# Nanobody variants against a Streptomyces phosphopantetheine-binding protein

Target, a phosphopantetheine-binding protein from Streptomyces: MTQESATEASLTHQTLEVLLRIHREVLDTEQVRGADNFFDRGGNSLLGIQVTRRIRSEFGVRVPAKAVFAAASLQDLAAVVAAARVEGARP

Starting nanobody, numbered sequentially along the chain: QVQLVESGGGLVQPGGRLRLSCAASGFTLDIALTQWYRQSPGTERELVAAITSSGSRTDYGDSVKGRFTISRDNAKTTVYLEMNSLKPEDTATYYCSAVESYDIYWGRGTQVTVSS

Predicted complex (target, then binder):
């Protein structure tokens, strides 16, 4: 198990870096930043589901696709995913 | 229905101290993560600190480690940011955010100005 240490950056910041990589790969573009919106960068329902599968693969947490769709930015989504990582919880 | 209201901002001298409060109302029982962000004009929001619902984990941005402390009350309705050794570069609008059931909510912000 290889996980980046929180001592190098906050959990939310580490989560954002991984999410940026996921979105760049899923959306097939390098033009994705933390302030960007998923749909503005070419996201759709199918791609959002792919993002949730990547989140599960990378972090071991299940985040519903609605969270990907509802987040105003990847920074917001990173906070949502970080919350799931810390609590290990499902509502 | 969740509302977040920041308070405690103001003008302080370099080296000074402030305590910000983030009061949550509405669905406060399942807030999984509460965070403080800050933003200066022309910049992106920067994560300052985060605290989990249980209080078991706290995280800080590199620029504030050792100077700022995030905490919460026992009822989980208020989150605090204790800011010590304030510097002019800490000048910003500070925003509270909260994650509940995979949704993120934001307050309107409170201004902190560090100037002699």
């Amino acid at each position: 198990m290889t996980q980046e240490s929180a001592t190098e950056a906050s959990l939310t910041h580490q989560t954002l870096e991984v999410l940026l990589r996921i979105h760049r790969e899923v959306l097939d573009t390098e033009q994705v930043r933390g302030a960007d919106n998923f749909f503005d960068r070419g996201g759709n329902s199918l791609l959002g589901i792919q993002v949730t599968r990547r989140i599960r693969s990378e972090f071991g947490v299940r985040v519903p696709a609605k969270a990907v769709f509802a987040a105003a930015s990847l920074q917001d989504l990173a906070a949502v995913v970080a919350a799931a990582r810390v609590e290990g919880a499902r509502p | 229905q969740v509302q977040l209201v920041e308070s405690g901002g103001g003008l302080v001298q370099p080296g000074g101290r402030l305590r910000l409060s983030c009061a949550a109302s509405g669905f406060t029982l399942d807030i999984a993560l509460t965070q403080w962000y800050r933003q200066s004009p022309g910049t992106e929001r920067e994560l300052v600190a985060a605290i989990t619902s249980s209080g078991s984990r706290t995280d800080y941005g590199d620029s504030v480690k050792g100077r700022f402390t995030i905490s919460r009350d026992n009822a989980k309705t208020t989150v605090y940011l204790e800011m010590n050794s304030l510097k002019p570069e800490d000048t910003a609008t500070y925003y509270c955010s909260a994650v509940e059931s995979y949704d993120i909510y934001w307050g309107r912000g409170t201004q902190v100005t560090v100037s002699s």

All structures here are predicted, and the effect of each change is inferred from the modelled interface rather than measured.

## 1. Glu100→Arg

Glu100→Arg, in CDR3, is computed to be favorable and becomes the baseline. Neither side chain makes lasting contact with the target, so the charge reversal probably acts indirectly. The nanobody settles differently, and its framework Arg45 gains a salt bridge to target Asp76. Meanwhile, binder Trp106 loses its hydrogen bond to that aspartate, and binder Leu33 leaves target Ala82.

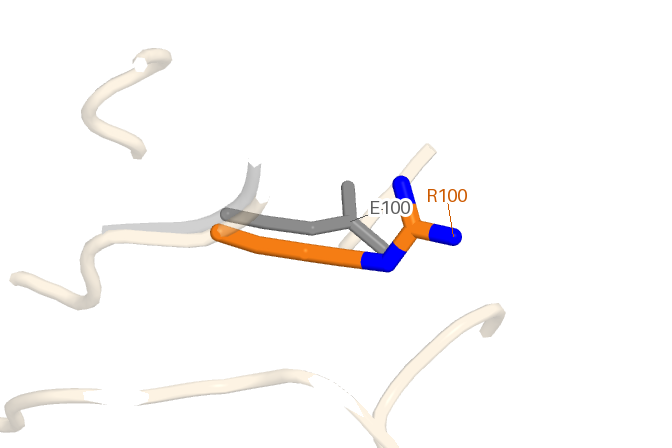
Glu100→Arg, with the old side chain gray and the new one orange; target residues, blue in the close-ups, are too distant to appear here. Here and below, any dashes link polar atoms that lie close in one sampled model; the text follows the consensus of the predictions, so the two can differ.

## 2. Asp30→Ser

With Asp30→Ser in CDR1, the modelled interaction gets weaker, and the baseline stays. The aspartate only grazes target Glu87, and serine has no persistent partner. Elsewhere, binder Asp59 gains a hydrogen bond to target Ser10, but binder Arg45 loses its salt bridge to target Asp76. That loss may matter, though the local contacts do not explain it.

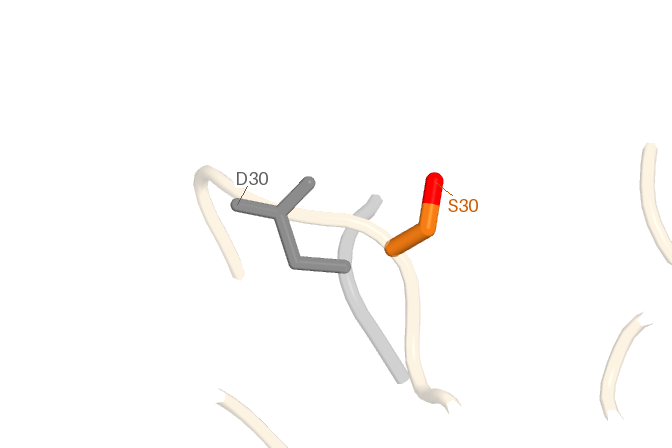
Asp30→Ser, with no target residue near enough to draw.

## 3. Asp59→Ser

The CDR2 change Asp59→Ser ranks lower and is dropped. Aspartate lies against target Ser10 and hydrogen-bonds to the backbone of target Leu11. Serine instead touches target Ala9 and bonds to its backbone. A carboxylate is a good acceptor for backbone amides, and the shorter, neutral serine seems a poorer anchor for this stretch.

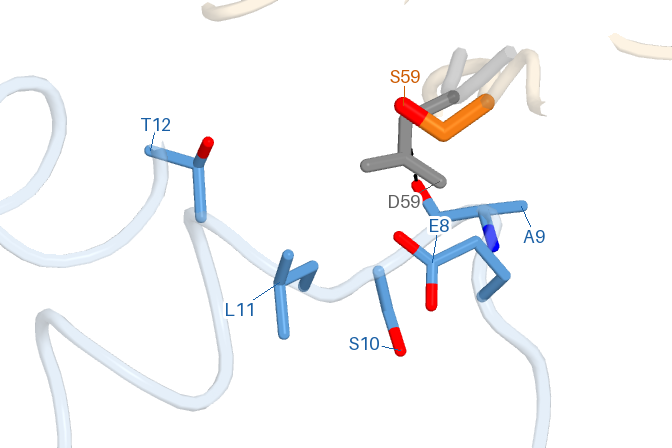
Asp59→Ser beside target Glu8 through Thr12.

## 4. Leu33→Phe/Val99→Gly/Asp103→Met

Leu33→Phe/Val99→Gly/Asp103→Met, spanning CDR1 and CDR3, ranks far lower and is discarded. The variant has no reliable predicted placement on the target. In the baseline, binder Leu33 meets target Ala83, binder Val99 covers target Ala79, Val80 and Ala83, and binder Asp103 just brushes target Val80. Glycine removes a side chain from that nonpolar helix face and makes the loop more flexible. This is a plausible cause, but the three changes cannot be separated.

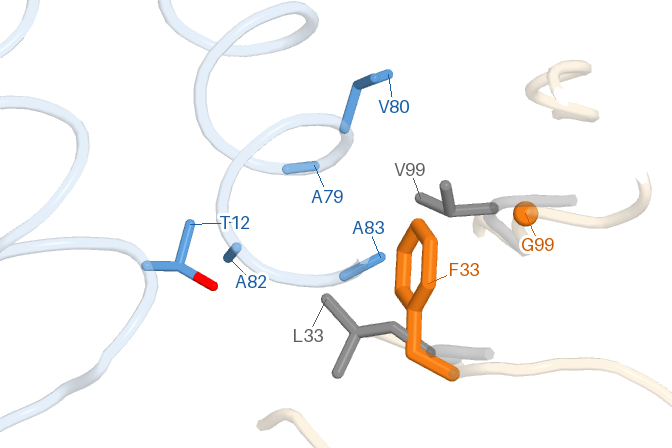
Leu33→Phe and Val99→Gly, laid onto the earlier pose, near target Thr12, Ala79, Val80, Ala82 and Ala83.

## 5. Arg57→Tyr

Arg57→Tyr in CDR2 is computed to be strongly unfavorable and is not kept. The arginine only skims target Glu8, Ser10 and Leu11, yet with tyrosine the binding arrangement becomes uncertain altogether. Such light contacts do not account for so large an effect. A flexible, positive side chain may suit this spot near an acidic target residue better than a rigid ring does.

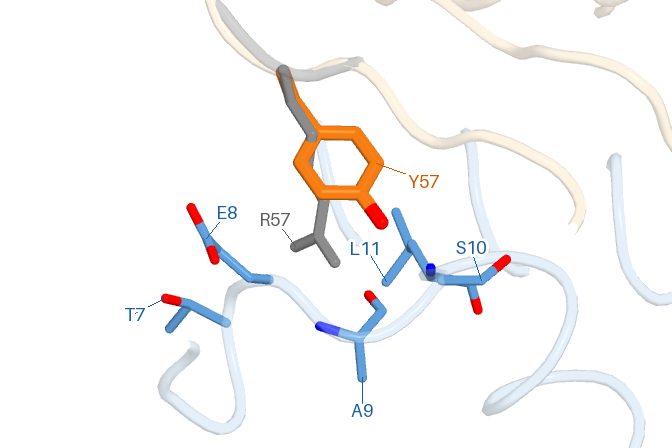
Arg57→Tyr, laid onto the earlier pose, beside target Thr7 through Leu11.

## 6. Tyr102→Trp

The modelled interaction weakens with Tyr102→Trp in CDR3, so tyrosine stays. Both rings rest on target Val63, Pro64 and Val80, and tryptophan also reaches target Ala84. However, it lacks tyrosine's hydrogen bond to the backbone of target Arg62, and the salt bridge from binder Arg45 to target Asp76 disappears. Extra nonpolar surface apparently does not make up for these polar contacts.

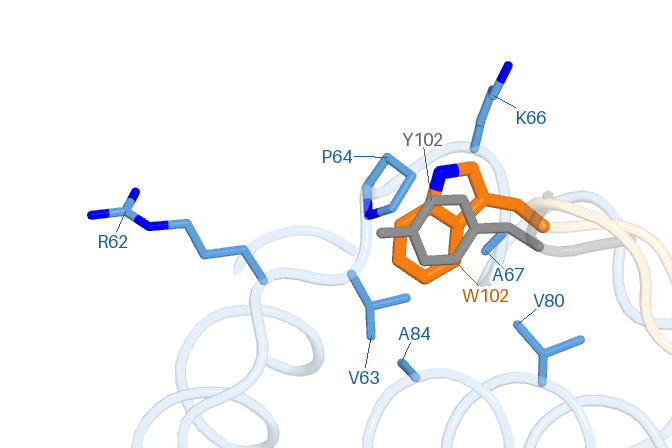
Tyr102→Trp among target Arg62, Val63, Pro64, Val80 and Ala84.

## 7. Thr52→Ser/Ser101→Asn

Thr52→Ser/Ser101→Asn ranks higher, and both changes enter the baseline. In CDR2, losing threonine's methyl group reduces the contact with target Val86 to a light touch. Position 101 in CDR3 has no regular target partner before or after. The gains lie elsewhere: binder Leu33 returns to target Ala82, and framework Lys65 hydrogen-bonds to the backbone of target Glu8. A subtle adjustment of fit is possible, but neither change can be credited alone.

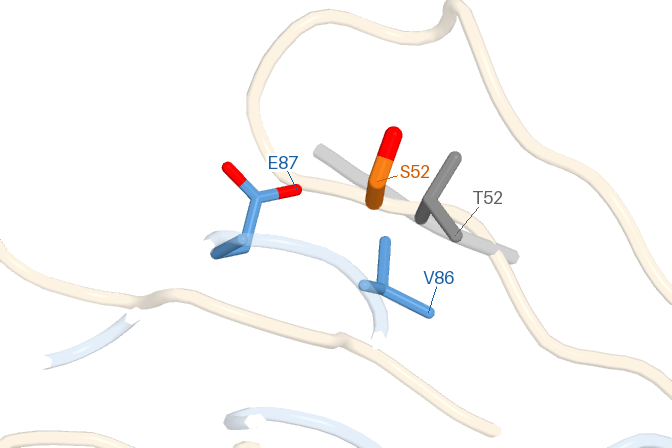
Thr52→Ser next to target Val86 and Glu87.

## 8. Ser53→Asn

Ser53→Asn in CDR2 ranks about level with the baseline and is not adopted. Serine is only marginally in contact with target Glu87, and asparagine finds no stable partner. Exchanging small polar residues at the edge of this interface seems to matter little.

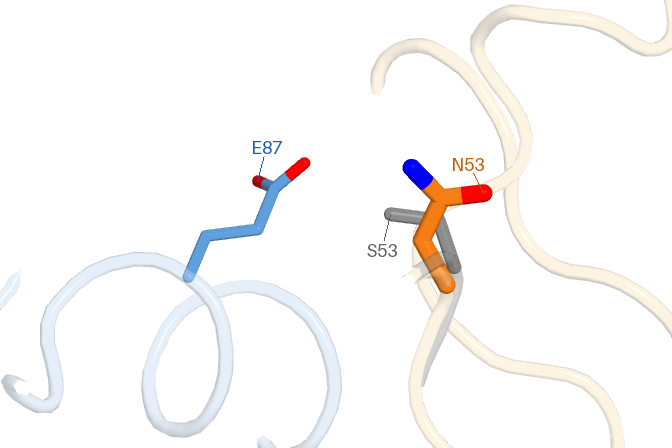
Ser53→Asn near target Glu87.

## 9. Arg57→Lys/Val99→Ala/Asn101→Ser

Arg57→Lys/Val99→Ala/Asn101→Ser is computed to be unfavorable, leaving the baseline in place. Binder Arg57 lies against target Leu11, whereas lysine moves to target Ala89 and bonds to its backbone. Alanine at 99 loses valine's hold on target Ala79, Val80 and Ala83, and position 101 stays out of contact.

The nanobody repositions. Its Gln35 trades a hydrogen bond with target Thr12 for one with the Ala79 backbone, and its Ala32 and Leu33 leave target Glu87 and Ala82. Binder Glu44 and Tyr102 gain contacts with target Gly34 and Ala67. Shrinking Val99 is again a suspect, though not an isolated one.

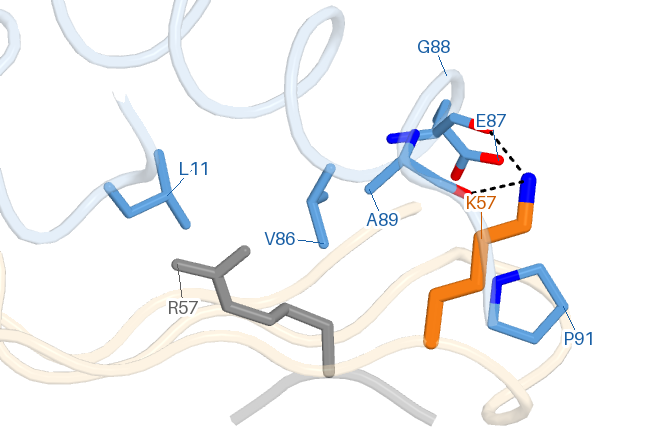
Arg57→Lys with target Leu11, Val86, Glu87 and Ala89.

## 10. Leu33→Tyr

Leu33→Tyr in CDR1 strengthens the modelled interaction and is carried forward. Leucine touches target Ala82 and Ala83; tyrosine keeps both and extends along the helix to Val86 and Glu87. The small alanines leave room for a flat ring, so broader coverage is a likely explanation. Binder Ala32 loses contact with target Glu87, while binder Asn101 gains a backbone-to-backbone hydrogen bond with target Pro91.

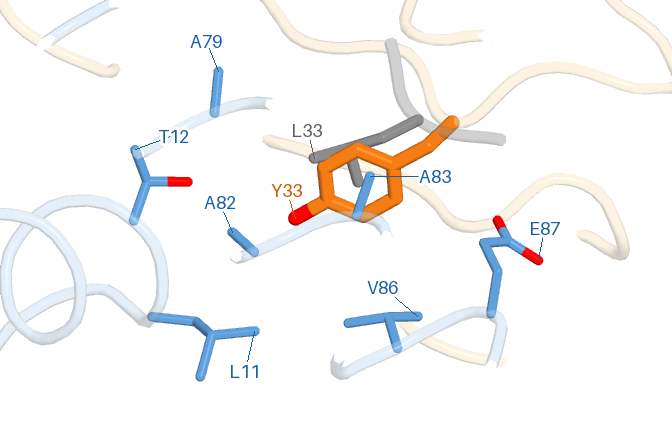
Leu33→Tyr against target Ala82, Ala83, Val86 and Glu87.

## 11. Thr28→Asp/Leu29→Phe/Ser54→Asp

Thr28→Asp/Leu29→Phe/Ser54→Asp is computed to be favorable, and all three join the baseline. CDR1 positions 28 and 29 stay clear of the target. In CDR2, Ser54 has no partner, but aspartate lies against target Arg90 and forms a salt bridge with it. Binder Ser53 also hydrogen-bonds to Arg90, and binder Asp59 adds bonds to the side chain and backbone of target Thr12.

In exchange, binder Tyr33, Gln35 and Asn101 lose their links to target Ala82, Thr12 and Pro91, respectively. The new charge pair is the most direct explanation, although the CDR1 changes may contribute.

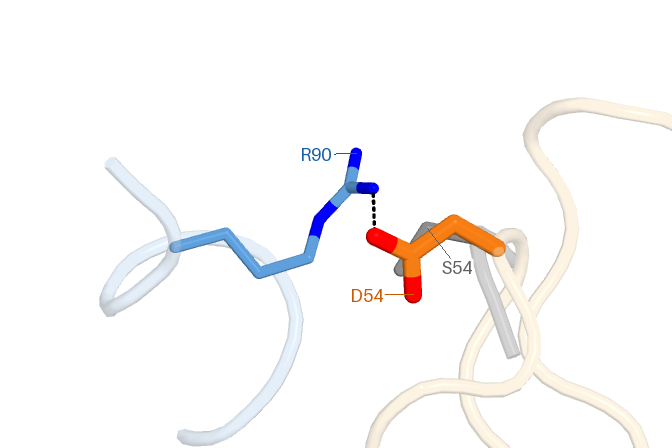
Ser54→Asp beside target Arg90.

## 12. Tyr102→Val/Ile104→Met

The CDR3 pair Tyr102→Val/Ile104→Met ranks lower and is set aside. Valine keeps target Pro64 and Val80 and adds Ala67, but gives up Val63 and the hydrogen bond to the Arg62 backbone. Methionine retains isoleucine's contact with target Asp76 and adds Ala79, while binder Trp106 comes away from Asp76. As with tryptophan at 102, a lower rank accompanies loss of the tyrosine hydroxyl, but methionine may share responsibility.

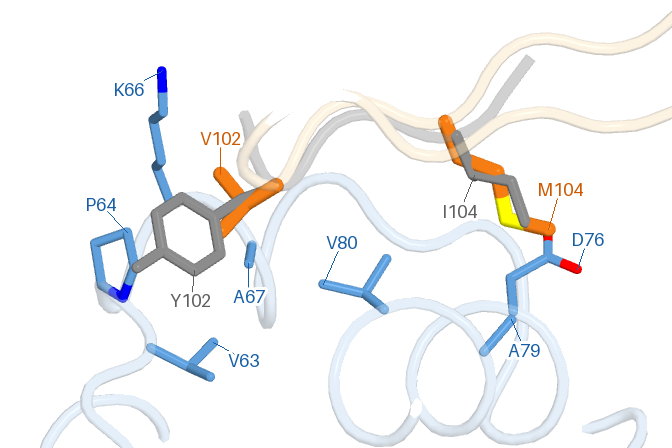
Tyr102→Val and Ile104→Met near target Val63, Pro64, Ala67, Asp76, Ala79 and Val80.

## 13. Arg57→Pro/Asp59→Pro

With Arg57→Pro/Asp59→Pro in CDR2, the modelled interaction gets much weaker, and neither is kept. Position 57 loses the contact that arginine now makes with target Val86. Position 59 gives up target Ser10 and its hydrogen bonds to Leu11 and Thr12, leaving a faint touch on Glu8. Binder Ser53 and Asp54 also lose contacts with target Arg90. Proline has no polar side chain and restricts the backbone, so the pair may distort this strand as well as remove its bonds.

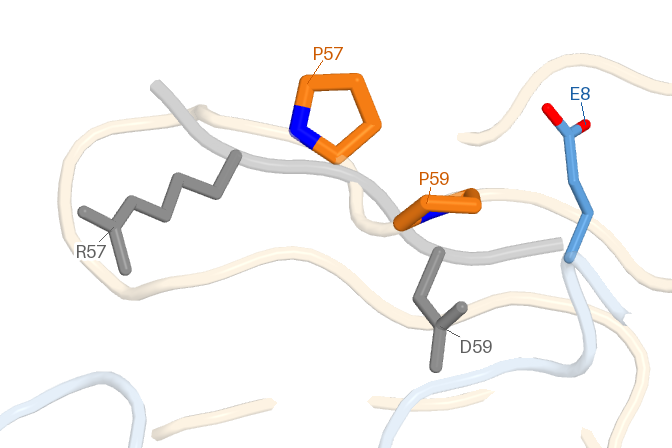
Arg57→Pro and Asp59→Pro near target Glu8, with the old binder laid onto the new pose.

## 14. Asp103→Thr

Asp103→Thr in CDR3 is computed to be roughly neutral, and the baseline keeps aspartate. Neither residue consistently touches the target. Contacts reshuffle around target Arg90: binder Ser56 replaces Ser53 as a hydrogen-bond partner, binder Asp54 loses its close packing, and binder Arg57 brings a like charge nearby. Together these have little net effect on the prediction.

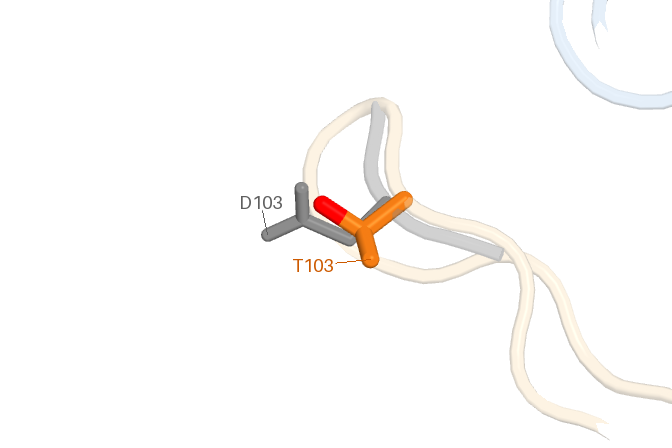
Asp103→Thr, with no target residue within drawing range.

## 15. Ile104→Tyr

Ile104→Tyr in CDR3 ranks far lower and is dropped. Locally, tyrosine keeps isoleucine's contact with target Asp76 and adds hydrogen bonds to that residue and the backbone of target Ala72. But the nanobody moves, and its Ser53 and Asp54 lose their interactions with target Arg90, including the salt bridge. Accommodating the large ring seems to cost more across the interface than its new bonds return.

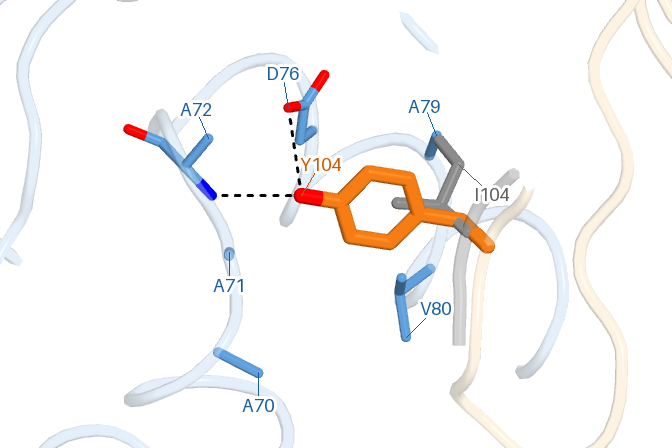
Ile104→Tyr near target Ala72, Asp76, Ala79 and Val80.

## 16. Ile104→Leu

Ile104→Leu leaves the modelled interaction essentially unchanged, and isoleucine stays. Leucine sits against target Asp76 as isoleucine does. Binder Val99 loses target Ala79 and binder Trp106 loses target Asp76, without evident cost. This CDR3 position appears to tolerate a different branching pattern at the same size.

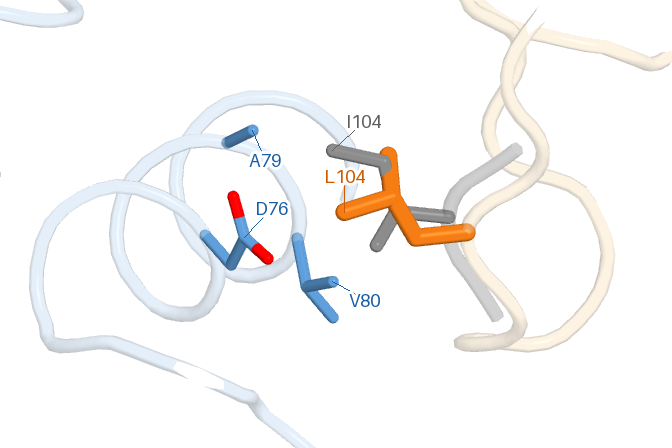
Ile104→Leu beside target Asp76, Ala79 and Val80.

## 17. Asp59→Leu

Asp59→Leu in CDR2 is computed to be unfavorable and is not retained. Leucine still touches target Leu11, but loses Ser10 and cannot make aspartate's hydrogen bonds to the Leu11 backbone and Thr12. Binder Trp106 gains a hydrogen bond to target Asp76, while binder Val99 leaves target Ala79. Taken with the serine variant, this suggests that the site needs both aspartate's reach and its polarity.

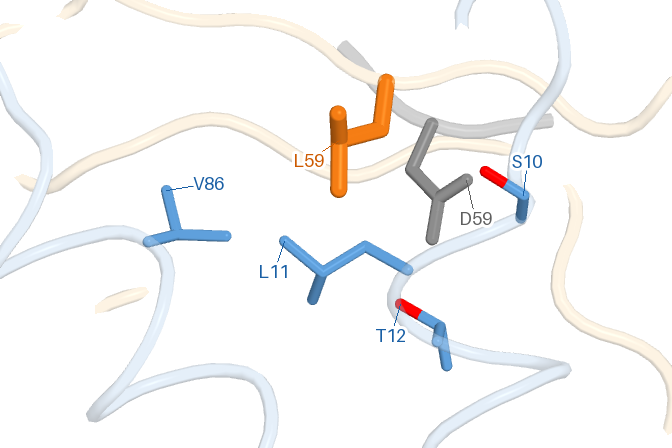
Asp59→Leu with target Ser10, Leu11, Thr12 and Val86.

## 18. Tyr33→Arg/Tyr102→Asn

The modelled interaction is far weaker with Tyr33→Arg/Tyr102→Asn, so both tyrosines remain. In CDR1, arginine keeps target Ala83 and Glu87 but loses Val86. In CDR3, asparagine keeps target Pro64 and Val80 but loses Val63 and the bond to the Arg62 backbone.

The nanobody reseats, bringing its Gln35 to target Ala79 and Ala83 and its Tyr37 to Ala79. Its Ser53 and Asp54 lose contacts with target Arg90, and its Arg57 leaves target Val86. Polar side chains probably cover these nonpolar patches poorly, though each change's share is unknown.

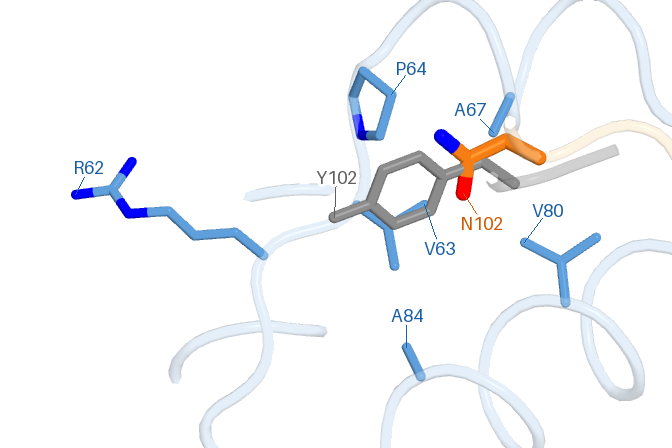
Tyr102→Asn near target Arg62, Val63, Pro64 and Val80.

## 19. Tyr33→Phe/Ser52→Thr/Ile104→Leu

Tyr33→Phe/Ser52→Thr/Ile104→Leu ranks lower and is not carried forward. Phenylalanine covers target Ala83, Val86 and Glu87 as tyrosine does, threonine meets target Val86 more fully than serine, and leucine stays on target Asp76. Elsewhere, binder Leu47 loses contact with target Thr12, binder Asp59 loses its bond to the Thr12 side chain, and binder Trp106 leaves target Asp76. Since Ile104→Leu alone is neutral, the cost probably comes from position 33, position 52 or the combination.

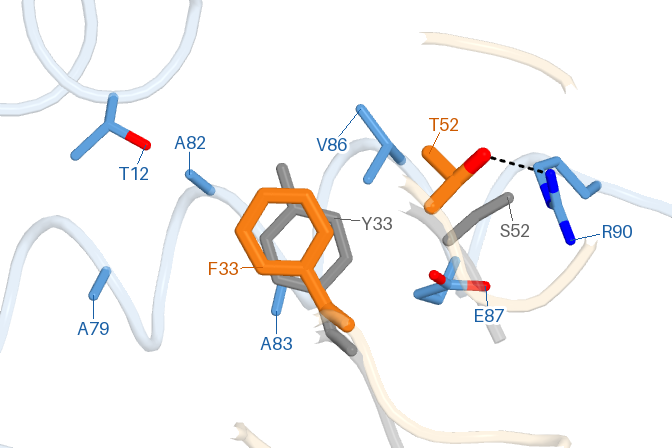
Tyr33→Phe and Ser52→Thr near target Thr12, Ala83, Val86 and Glu87.

## The final design

The best design is variant 11, which ranks far higher than the start and has a confidently predicted interface. It carries Thr28→Asp/Leu29→Phe/Leu33→Tyr/Thr52→Ser/Ser54→Asp/Glu100→Arg/Ser101→Asn.

Final sequence: QVQLVESGGGLVQPGGRLRLSCAASGFDFDIAYTQWYRQSPGTERELVAAISSDGSRTDYGDSVKGRFTISRDNAKTTVYLEMNSLKPEDTATYYCSAVRNYDIYWGRGTQVTVSS

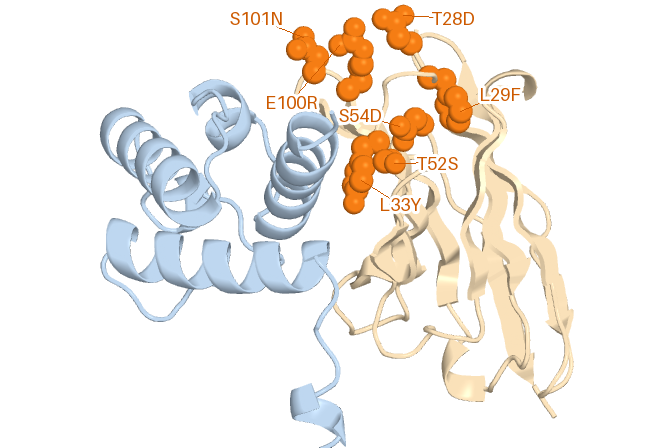
The final complex, with the target pale blue, the binder pale orange and side chains that differ from the start as orange spheres.

## What this target wants from a binder

The predictions favor broad nonpolar coverage of the target helix from Ala79 to Glu87. Binder Tyr33 spans target Ala83, Val86 and Glu87 and ranks above leucine. Binder Val99 covers target Ala79, Val80 and Ala83; both variants that shrink it rank lower, though they carry other changes. Binder Tyr102 pairs a ring on target Val63, Pro64 and Val80 with a hydrogen bond to the Arg62 backbone, and no tested variant replacing it does as well.

Polar anchors flank this core. Aspartate is favored at binder position 59, bonding to target Leu11 and Thr12. Binder Asp54 and Ser53 engage target Arg90, although Asp54 is never tested alone. Near target Asp76, binder position 104 suits isoleucine or leucine. The framework adds support, with binder Arg45, Leu47 and Trp106 meeting target Gln75, Thr12 and Asp76. Arginine is also preferred to glutamate at binder position 100, despite making no direct contact.

On the binder, the predictions argue against tyrosine at 57 or 104, tryptophan at 102, serine at 30, serine or leucine at 59, paired prolines at 57 and 59, and replacing both Tyr33 and Tyr102 with nonaromatic polar residues. Added local contacts are not enough: the favored side chains fit their own patch while leaving the anchors across the interface in place.